# Flavin prenyltransferase UbiX: testing mutations in a minibinder

The target is flavin prenyltransferase UbiX.

Target sequence: MKRIVIGISGASGVELGLKFVQALPLEIEKYLIISDHAKIVFNKESNTILLDDNNIGAITASGSFKTDAMVIIPCSMNTLAKITHGIADNLLTRTAAVMLKERRPLLLAPREMPFSSIALENMLKLSMLGVHIAPPVLGYYAQNDTLDAMENFLIGKWFDLLGIEHTLFKRWEGA

Starting minibinder, the first incumbent: RPRLYGFSRKDLASMGVLYNAKLHGVSVSDEDIEEIVKEYDLRYDHEGEDLNTDEATDKLFDEVDEVVKEFIKERQ

Folding the sequences together gives this model.
């Protein structure tokens, strides 16, 4: 993997999306798009380019710019609905539309509890098109007694779905 | 094949109802979904708690389809 796009959508859970970016291997070029967020401070030293969500003409909006995968972590219900219905009115949704058109890996981590049946139907439709739908649900695990350990487990599972090698959690304990 | 990961059994079963109802050409209300999921949950074994595989999702959707087919038959 050489290039990944990371979207962060919604007012809450931004910290999990940033933790995902920081956990990525340093050699991967990272294109970060943040939607619906008032302020963010981000350290640019991690091979990361921050793109403006209002710049629909940015490099990721073109299918000729080859990217290996895109994730949206967290993914708001509004962004989910736009992608499901082909609405590409900002850079985030435009880039997601490019990933679908080019048949490139796309992962959405939708965040809402409980999920409405409308949200479930949107998620089902995208999943049938080959999109990975993986909500940021904290699983109980007897050895995960910190928020940091629980978040690392989530990010590690998302890396597994994308084929990214990592050591964020132990895979075998007491086999 | 749906690519659904990290969902609760209840939410996966709800999506299974939506999927299978569409295949049978029928509409289901939120109340219908709740009724079908409740019957599924009473009828089928909850063994194998990890639903993070395509095979587990396929099995769950097939199990839900048995309940959906009965629901359709009773409403005709």
């Amino acid at each position: 993997m050489k290039r990944i796009v990371i979207g962060i959508s919604g007012a809450s859970g931004v910290e999990l999306g940033l933790k995902f970016v920081q956990a990525l291997p340093l050699e991967i070029e990272k294109y970060l798009i943040i939607s619906d967020h008032a302020k963010i401070v981000f350290n640019k030293e991690s091979n990361t380019i921050l793109l403006d969500d209002n710049n629909i003409g940015a490099i990721t909006a073109s299918g000729s710019f080859k990217t290996d995968a895109m994730v949206i972590i967290p993914c708001s219900m509004n962004t989910l609905a736009k992608i499901t219905h082909g609405i590409a009115d900002n850079l985030l949704t435009r880039t997601a539309a490019v990933m679908l058109k080019e048949r490139r890996p796309l992962l959405l981590a939708p965040r809402e509890m409980p999920f409405s049946s409308i949200a479930l139907e949107n998620m089902l439709k995208l999943s049938m098109l080959g999109v990975h739908i993986a909500p940021p649900v904290l699983g109980y695990y007897a050895q995960n007694d910190t928020l940091d350990a629980m978040e690392n487990f989530l990010i590690g599972k998302w890396f597994d779905l994308l084929g990214i090698e990592h050591t964020l959690f132990k895979r075998w304990e007491g086999a | 094949r749906p690519r659904l990961y990290g969902f609760s059994r209840k939410d996966l079963a709800s999506m299974g109802v939506l999927y299978n109802a569409k295949l049978h050409g029928v509409s289901v209300s939120d109340e219908d979904i709740e009724e079908i999921v409740k019957e599924y949950d009473l009828r089928y074994d909850h063994e194998g708690e990890d639903l993070n595989t395509d095979e587990a999702t396929d099995k769950l959707f097939d199990e839900v389809d048995e309940v959906v087919k009965e629901f359709i038959k009773e409403r005709q």

Every structure and every binding outcome here is computed, not measured, so read each effect as a prediction.

## Asp11Thr

Could I trouble you to assess whether Asp11Thr turns this minibinder into a better or a worse binder?

A much worse one, by prediction, so the starting design remains the incumbent. Asp11 sits on the binder's first helix, against the target's Leu120. Threonine is similar in size but has no negative charge, and losing that charge may be what hurts. The model gives no trustworthy placement for the mutant, so its new contacts can't be read.

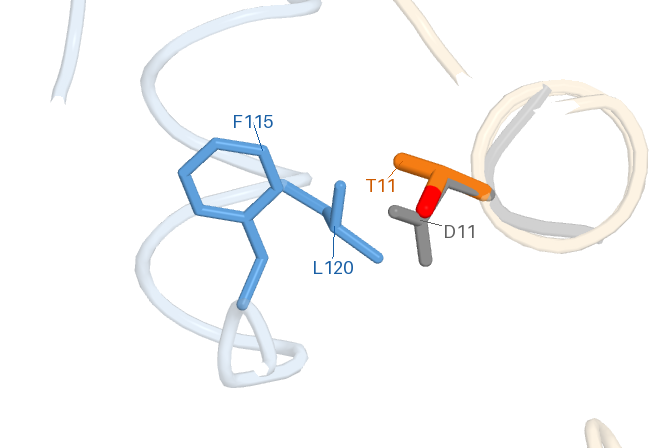
Close-up of Asp11Thr laid onto the earlier pose, with the old side chain gray, the new one orange, and the target's Phe115 and Leu120 blue. Each close-up shows one of several predicted models, with close polar atoms joined by dashes; the description keeps to bonds found in a majority of the models.

## Tyr19His/Phe61Ile

Does Tyr19His/Phe61Ile reduce the binder's affinity for the target?

Yes, predicted affinity falls sharply, and the incumbent stays. Tyr19, on the first helix, rests on the target's Leu124 and Met128; Phe61, on the third helix, also reaches Leu124. Histidine is smaller and more polar than tyrosine, and isoleucine lacks phenylalanine's ring, so both may suit this greasy patch less well. The mutant's pose is too uncertain to show which mutation matters more.

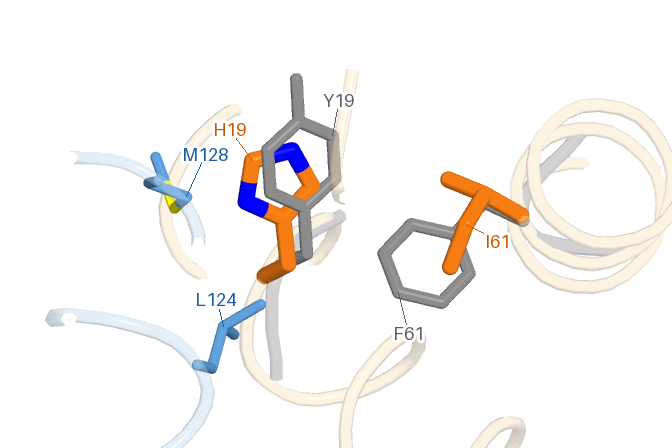
Close-up of Tyr19His/Phe61Ile laid onto the earlier pose, with the target's Leu124 and Met128.

## Pro2Leu/His46Asn

Can I order Pro2Leu/His46Asn without worrying about losing binding?

Yes, binding is predicted to improve, and the double mutant becomes the incumbent. The contacts don't say why. Pro2, in the loop at the start of the chain, lies against the target's Leu124, whereas Leu2 holds no steady contact. Residue 46, in another loop, touches nothing on the target consistently, either as histidine or as asparagine. The two mutations arrive together, so neither can claim the gain.

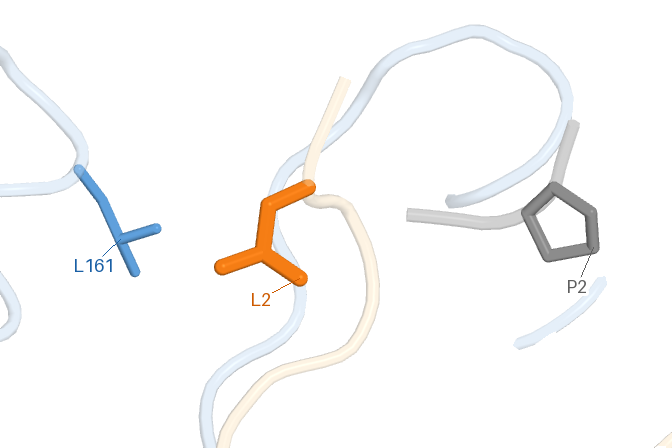
Close-up of Pro2Leu, the old binder laid onto the new pose, with the target's Leu161.

## Phe7Leu

Could you judge whether Phe7Leu makes the incumbent a better or a worse binder?

A better binder, by prediction, and Leu7 is carried forward. Phe7, in the loop before the first helix, touches the target's Phe115, Met123, Ile133 and Pro135. Leu7 keeps only Phe115 and Pro135. Fewer contacts would not suggest a gain, but leucine is smaller and still hydrophobic, so it may fit this pocket with less crowding.

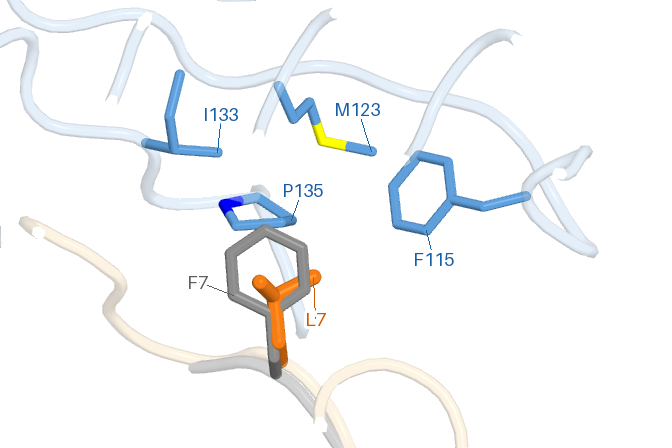
Close-up of Phe7Leu with the target's Phe115, Met123, Ile133 and Pro135.

## Leu2Pro

Does Leu2Pro, which restores the original residue, reduce the binder's affinity?

No, affinity is predicted to increase, and Pro2 returns in the new incumbent. Leu2 only grazes the target's Leu124, Ser127 and Met128. Pro2 lies against Leu161, and its backbone hydrogen-bonds to His132. Its neighbors move too: Arg1 gains Leu161 and Arg3 gains Ser127, while Arg3 gives up Val131 and His132, and Tyr5 gives up Ala134. Both side chains at position 2 are hydrophobic, so the benefit probably comes from how the whole end of the chain settles.

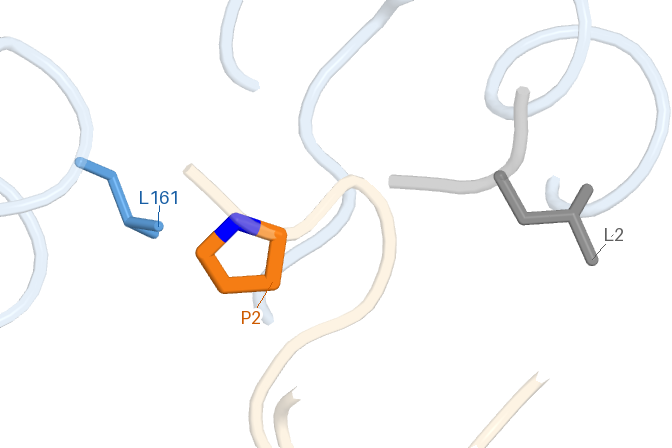
Close-up of Leu2Pro, the old binder laid onto the new pose, with the target's Leu161.

## Leu18Tyr/Phe61Leu

Can I order Leu18Tyr/Phe61Leu without worrying about losing binding?

No, binding is predicted to drop heavily, and the incumbent is unchanged. Leu18, on the first helix, sits against the target's Leu120 and Glu121, while Phe61 covers Leu124. Tyrosine brings extra bulk to the first site, and leucine removes an aromatic ring from the second. Either could do harm, but the pair can't be separated, and the mutant has no reliable modelled pose.

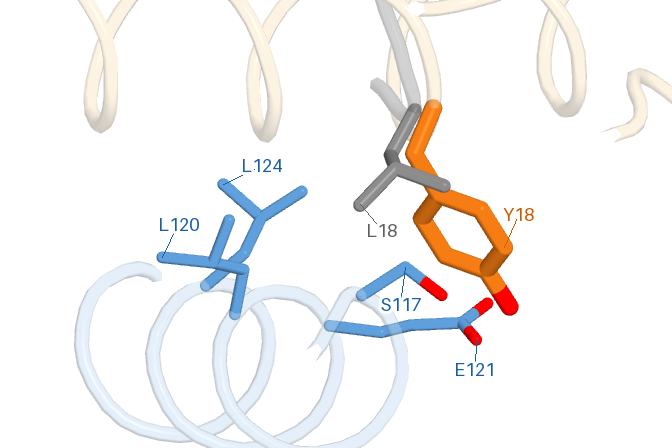
Close-up of Leu18Tyr/Phe61Leu laid onto the earlier pose, with the target's Ser117, Leu120, Glu121 and Leu124.

## Gly6Trp/Tyr19Ile

Would Gly6Trp/Tyr19Ile give a better or a worse binder?

A far worse one, by prediction, so the incumbent holds. Yet the contacts look richer. Gly6, in the first loop, merely grazes the target's Val137; Trp6 reaches Ala134, Val137, Lys157 and Trp158, and Tyr5 gains Ala134. Ile19 keeps tyrosine's contacts with Leu124 and Met128. The contact list therefore doesn't explain the loss. One possibility is that so large a side chain is costly to fit where glycine had none, but the Tyr19 mutation may share the blame.

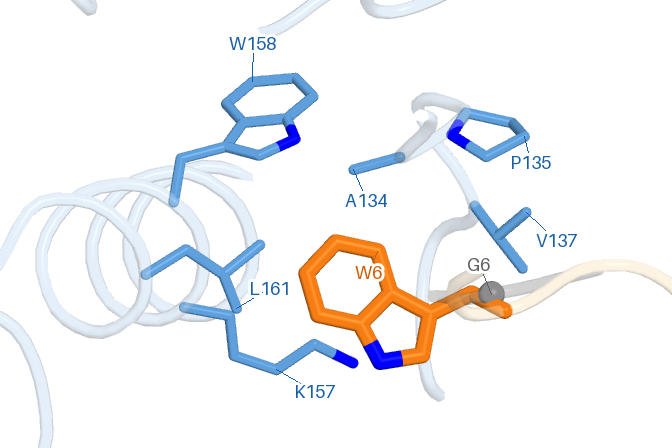
Close-up of Gly6Trp with the target's Ala134, Pro135, Val137, Lys157, Trp158 and Leu161.

## Leu7Ala

Does Leu7Ala reduce the binder's affinity for the target?

Yes, predicted affinity falls by a wide margin, and Leu7 stays. Leucine fills space beside the target's Phe115 and Pro135. Alanine is hydrophobic too, but probably too small to fill it. The model can't settle where this mutant sits, so the lost contacts are inferred, not seen.

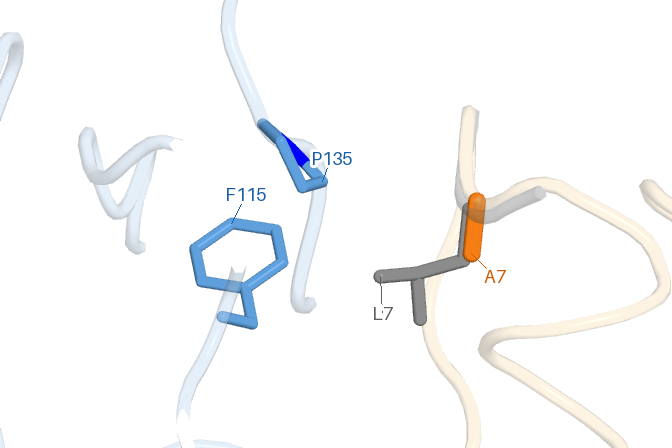
Close-up of Leu7Ala laid onto the earlier pose, with the target's Phe115 and Pro135.

## Arg1Gln

Can I order Arg1Gln without worrying about losing binding?

Yes, binding is predicted to hold steady; with no clear gain, the incumbent keeps Arg1. At the very start of the chain, arginine lies against the target's Leu161, and glutamine does the same. Glutamine is polar but uncharged, so the positive charge here seems to contribute little.

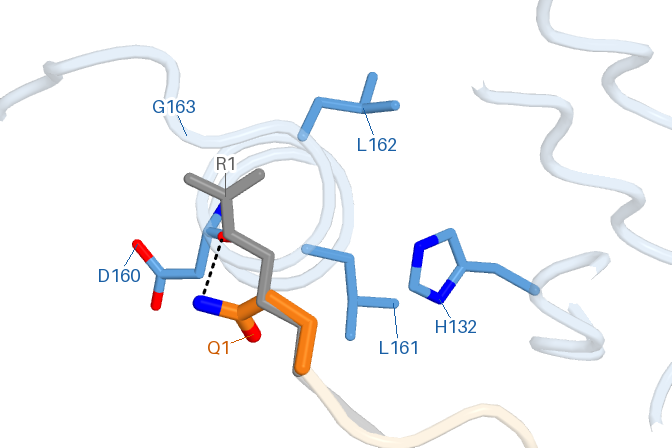
Close-up of Arg1Gln with the target's His132, Asp160, Leu161, Leu162 and Gly163.

## Leu7Phe/Gly16Ala

Could you assess whether Leu7Phe/Gly16Ala makes a better or a worse binder?

A much worse binder, by prediction, and the incumbent stands. Phe7 regains the target's Met123 and Ile133 while keeping Phe115 and Pro135. Elsewhere, Arg1 and Pro2 both leave Leu161, and Pro2 loses its backbone hydrogen bond to His132, moving to Leu124 instead. Arg3 picks up His132, including a hydrogen bond. The larger ring may disturb the neighboring chain end, but Gly16Ala, on the first helix and away from steady target contact, can't be ruled out as a cause.

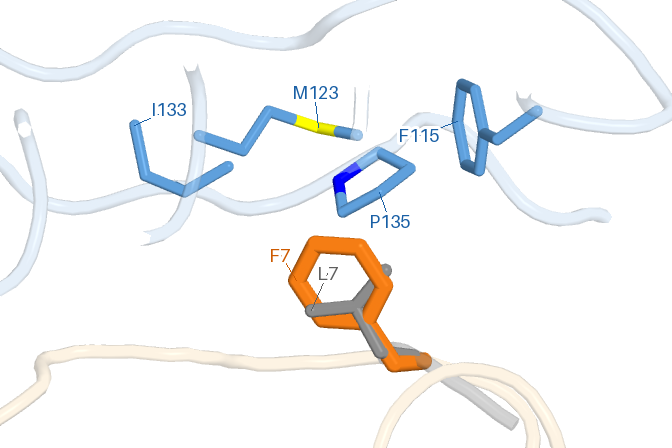
Close-up of Leu7Phe with the target's Phe115, Met123, Ile133 and Pro135.

## Asp11Thr, on the current incumbent

Does Asp11Thr reduce affinity now that the incumbent carries Leu7 and Asn46?

Yes, again by a large predicted margin, so Asp11 remains. This time the pose can be read. Thr11 only skims the target's Phe115 and Leu120, where Asp11 sat firmly on Leu120. Leu7 swaps Phe115 for Met123, and Tyr5 gains Ala134. The missing negative charge may matter, although the residue's listed neighbor, Leu120, is hydrophobic and offers no obvious charged partner.

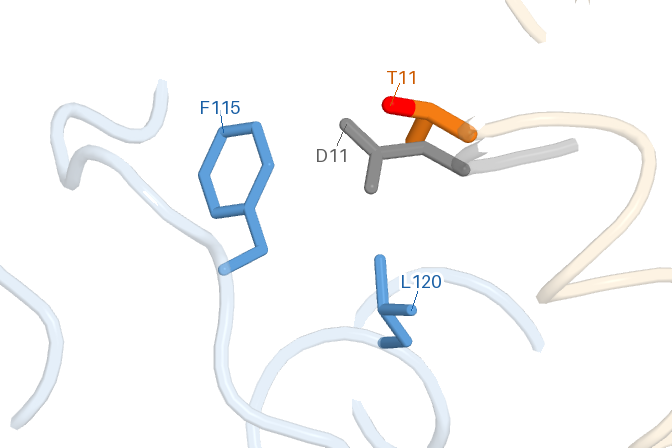
Close-up of Asp11Thr with the target's Phe115 and Leu120.

## Leu7Phe/Lys22Arg

Can I order Leu7Phe/Lys22Arg without worrying about losing binding?

No, a large loss is predicted, and the incumbent is kept. Phe7 again reaches the target's Phe115, Met123, Ile133 and Pro135, but the whole pose shifts. Arg1 and Pro2 come away from Leu161, Pro2's backbone bond to His132 disappears, and Pro2 meets Leu124 while Arg3 and Tyr5 meet His132. On the first helix, Lys22 makes no steady contact and Arg22 just grazes Met128, with the positive charge unchanged. The bulk of Phe7 is a reasonable suspect, not a proven one.

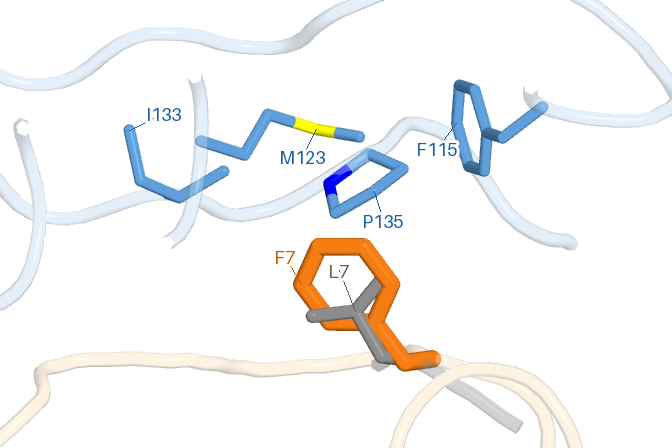
Close-up of Leu7Phe with the target's Phe115, Met123, Ile133 and Pro135.

## Ile33Asn

Is the Ile33Asn mutant a better or a worse binder?

Far worse, by prediction, and Ile33 stays. On the second helix, it only brushes the target's Ser117, so lost contact hardly accounts for so large a fall. Asparagine is polar where isoleucine is hydrophobic; perhaps Ile33 matters more to the binder's own packing than to the interface. The mutant's uncertain pose leaves that open.

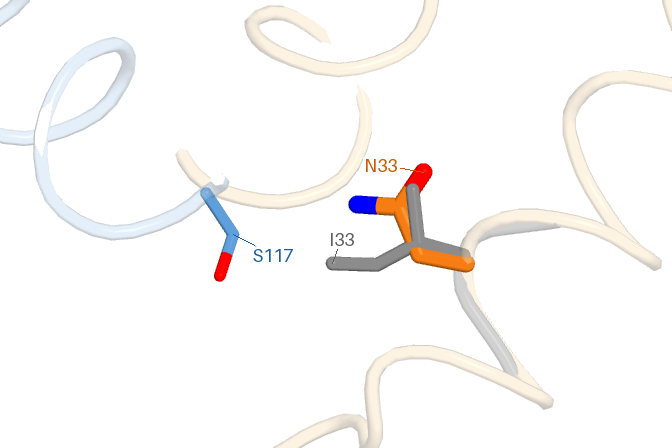
Close-up of Ile33Asn laid onto the earlier pose, with the target's Ser117.

## Arg1Glu/Asp11Glu

Does Arg1Glu/Asp11Glu reduce the binder's affinity for the target?

Yes, predicted affinity drops steeply, and neither mutation is kept. Arg1Glu reverses the charge beside the target's Leu161. Asp11Glu keeps its charge but lengthens the side chain beside Leu120. Either change could be harmful, and without a dependable pose the two can't be told apart.

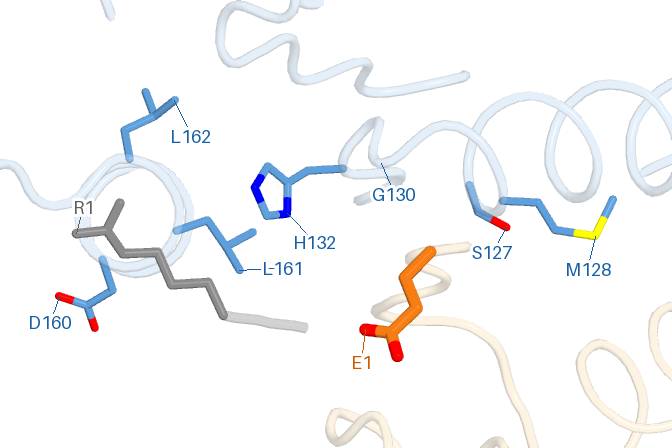
Close-up of Arg1Glu laid onto the earlier pose, with target residues including Ser127, His132, Asp160 and Leu161.

## Arg1Gln/Asp11Asn

Can I order Arg1Gln/Asp11Asn without worrying about losing binding?

No, binding is predicted to fall far, and the incumbent remains. Arg1Gln alone was predicted to be neutral on this same incumbent, so suspicion falls on Asp11Asn. Asparagine is close to aspartate in size but uncharged, which again hints that the charge matters. No firm pose is available to show what becomes of the contacts with the target's Leu161 and Leu120.

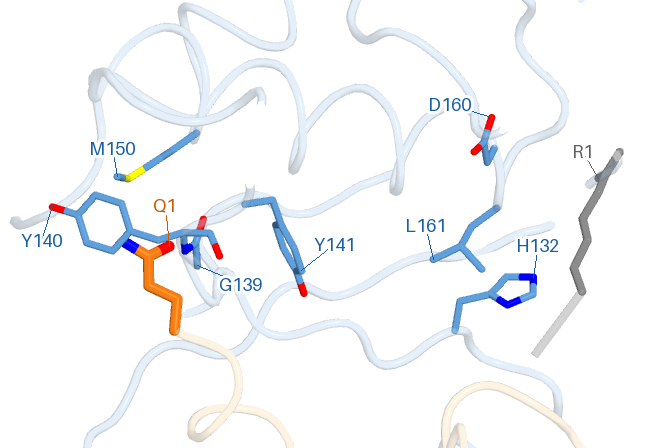
Close-up of Arg1Gln laid onto the earlier pose, with target residues including His132, Tyr140, Asp160 and Leu161.

## Leu4Ile

Would Leu4Ile turn the incumbent into a better or a worse binder?

A much worse one, by prediction, so Leu4 stays. Ile4, in the first loop, keeps the target's Ser127 and Ile133 and even adds Met123. But Arg1 and Pro2 lose Leu161, and Pro2 loses its backbone bond to His132, turning to Leu124; Arg3's backbone gains a bond to Ser127. Isoleucine is as hydrophobic as leucine but branches differently, and that change of shape may be enough to displace the chain end.

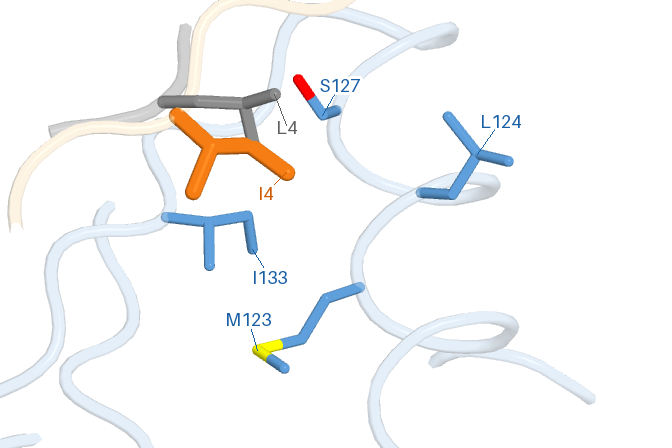
Close-up of Leu4Ile with the target's Met123, Leu124, Ser127 and Ile133.

## The best design

The best design is the incumbent that carries Phe7Leu and His46Asn, with the original Pro2 restored. It is predicted to bind far better than the starting design.

Final sequence: RPRLYGLSRKDLASMGVLYNAKLHGVSVSDEDIEEIVKEYDLRYDNEGEDLNTDEATDKLFDEVDEVVKEFIKERQ

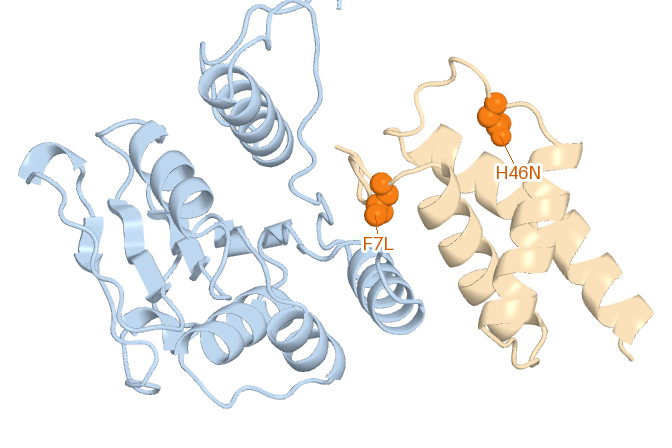
The whole final complex, target pale blue and binder pale orange, with the side chains that differ from the start as orange spheres.

## What this target wants from a binder

The predictions favor a snug, mostly hydrophobic surface. In the first loop, position 7 does best with a mid-sized greasy side chain beside the target's Phe115 and Pro135: alanine looks too small, and phenylalanine fares worse than leucine, though two of its three comparisons include a second mutation. Position 4 favors leucine over isoleucine.

At the chain's start, proline at position 2 is favored, with its contact to Leu161 and its backbone bond to His132. Several poor mutants lose both. Position 1 tolerates glutamine as well as arginine; glutamate is doubtful, having been tried only alongside another mutation.

On the first helix, keep aspartate at position 11. Threonine fails twice, and asparagine and glutamate fail in pairs. Leu18 and Tyr19, along with Phe61 on the third helix, cover the target's Leu120 to Met128 stretch, and the predictions favor leaving them hydrophobic or aromatic, though they were changed only in pairs. Ile33 should also stay hydrophobic, despite its slight contact.

Above all, avoid judging a mutation by the contacts it adds: Trp6, Phe7 and Ile4 all gain some in mutants predicted to bind far worse.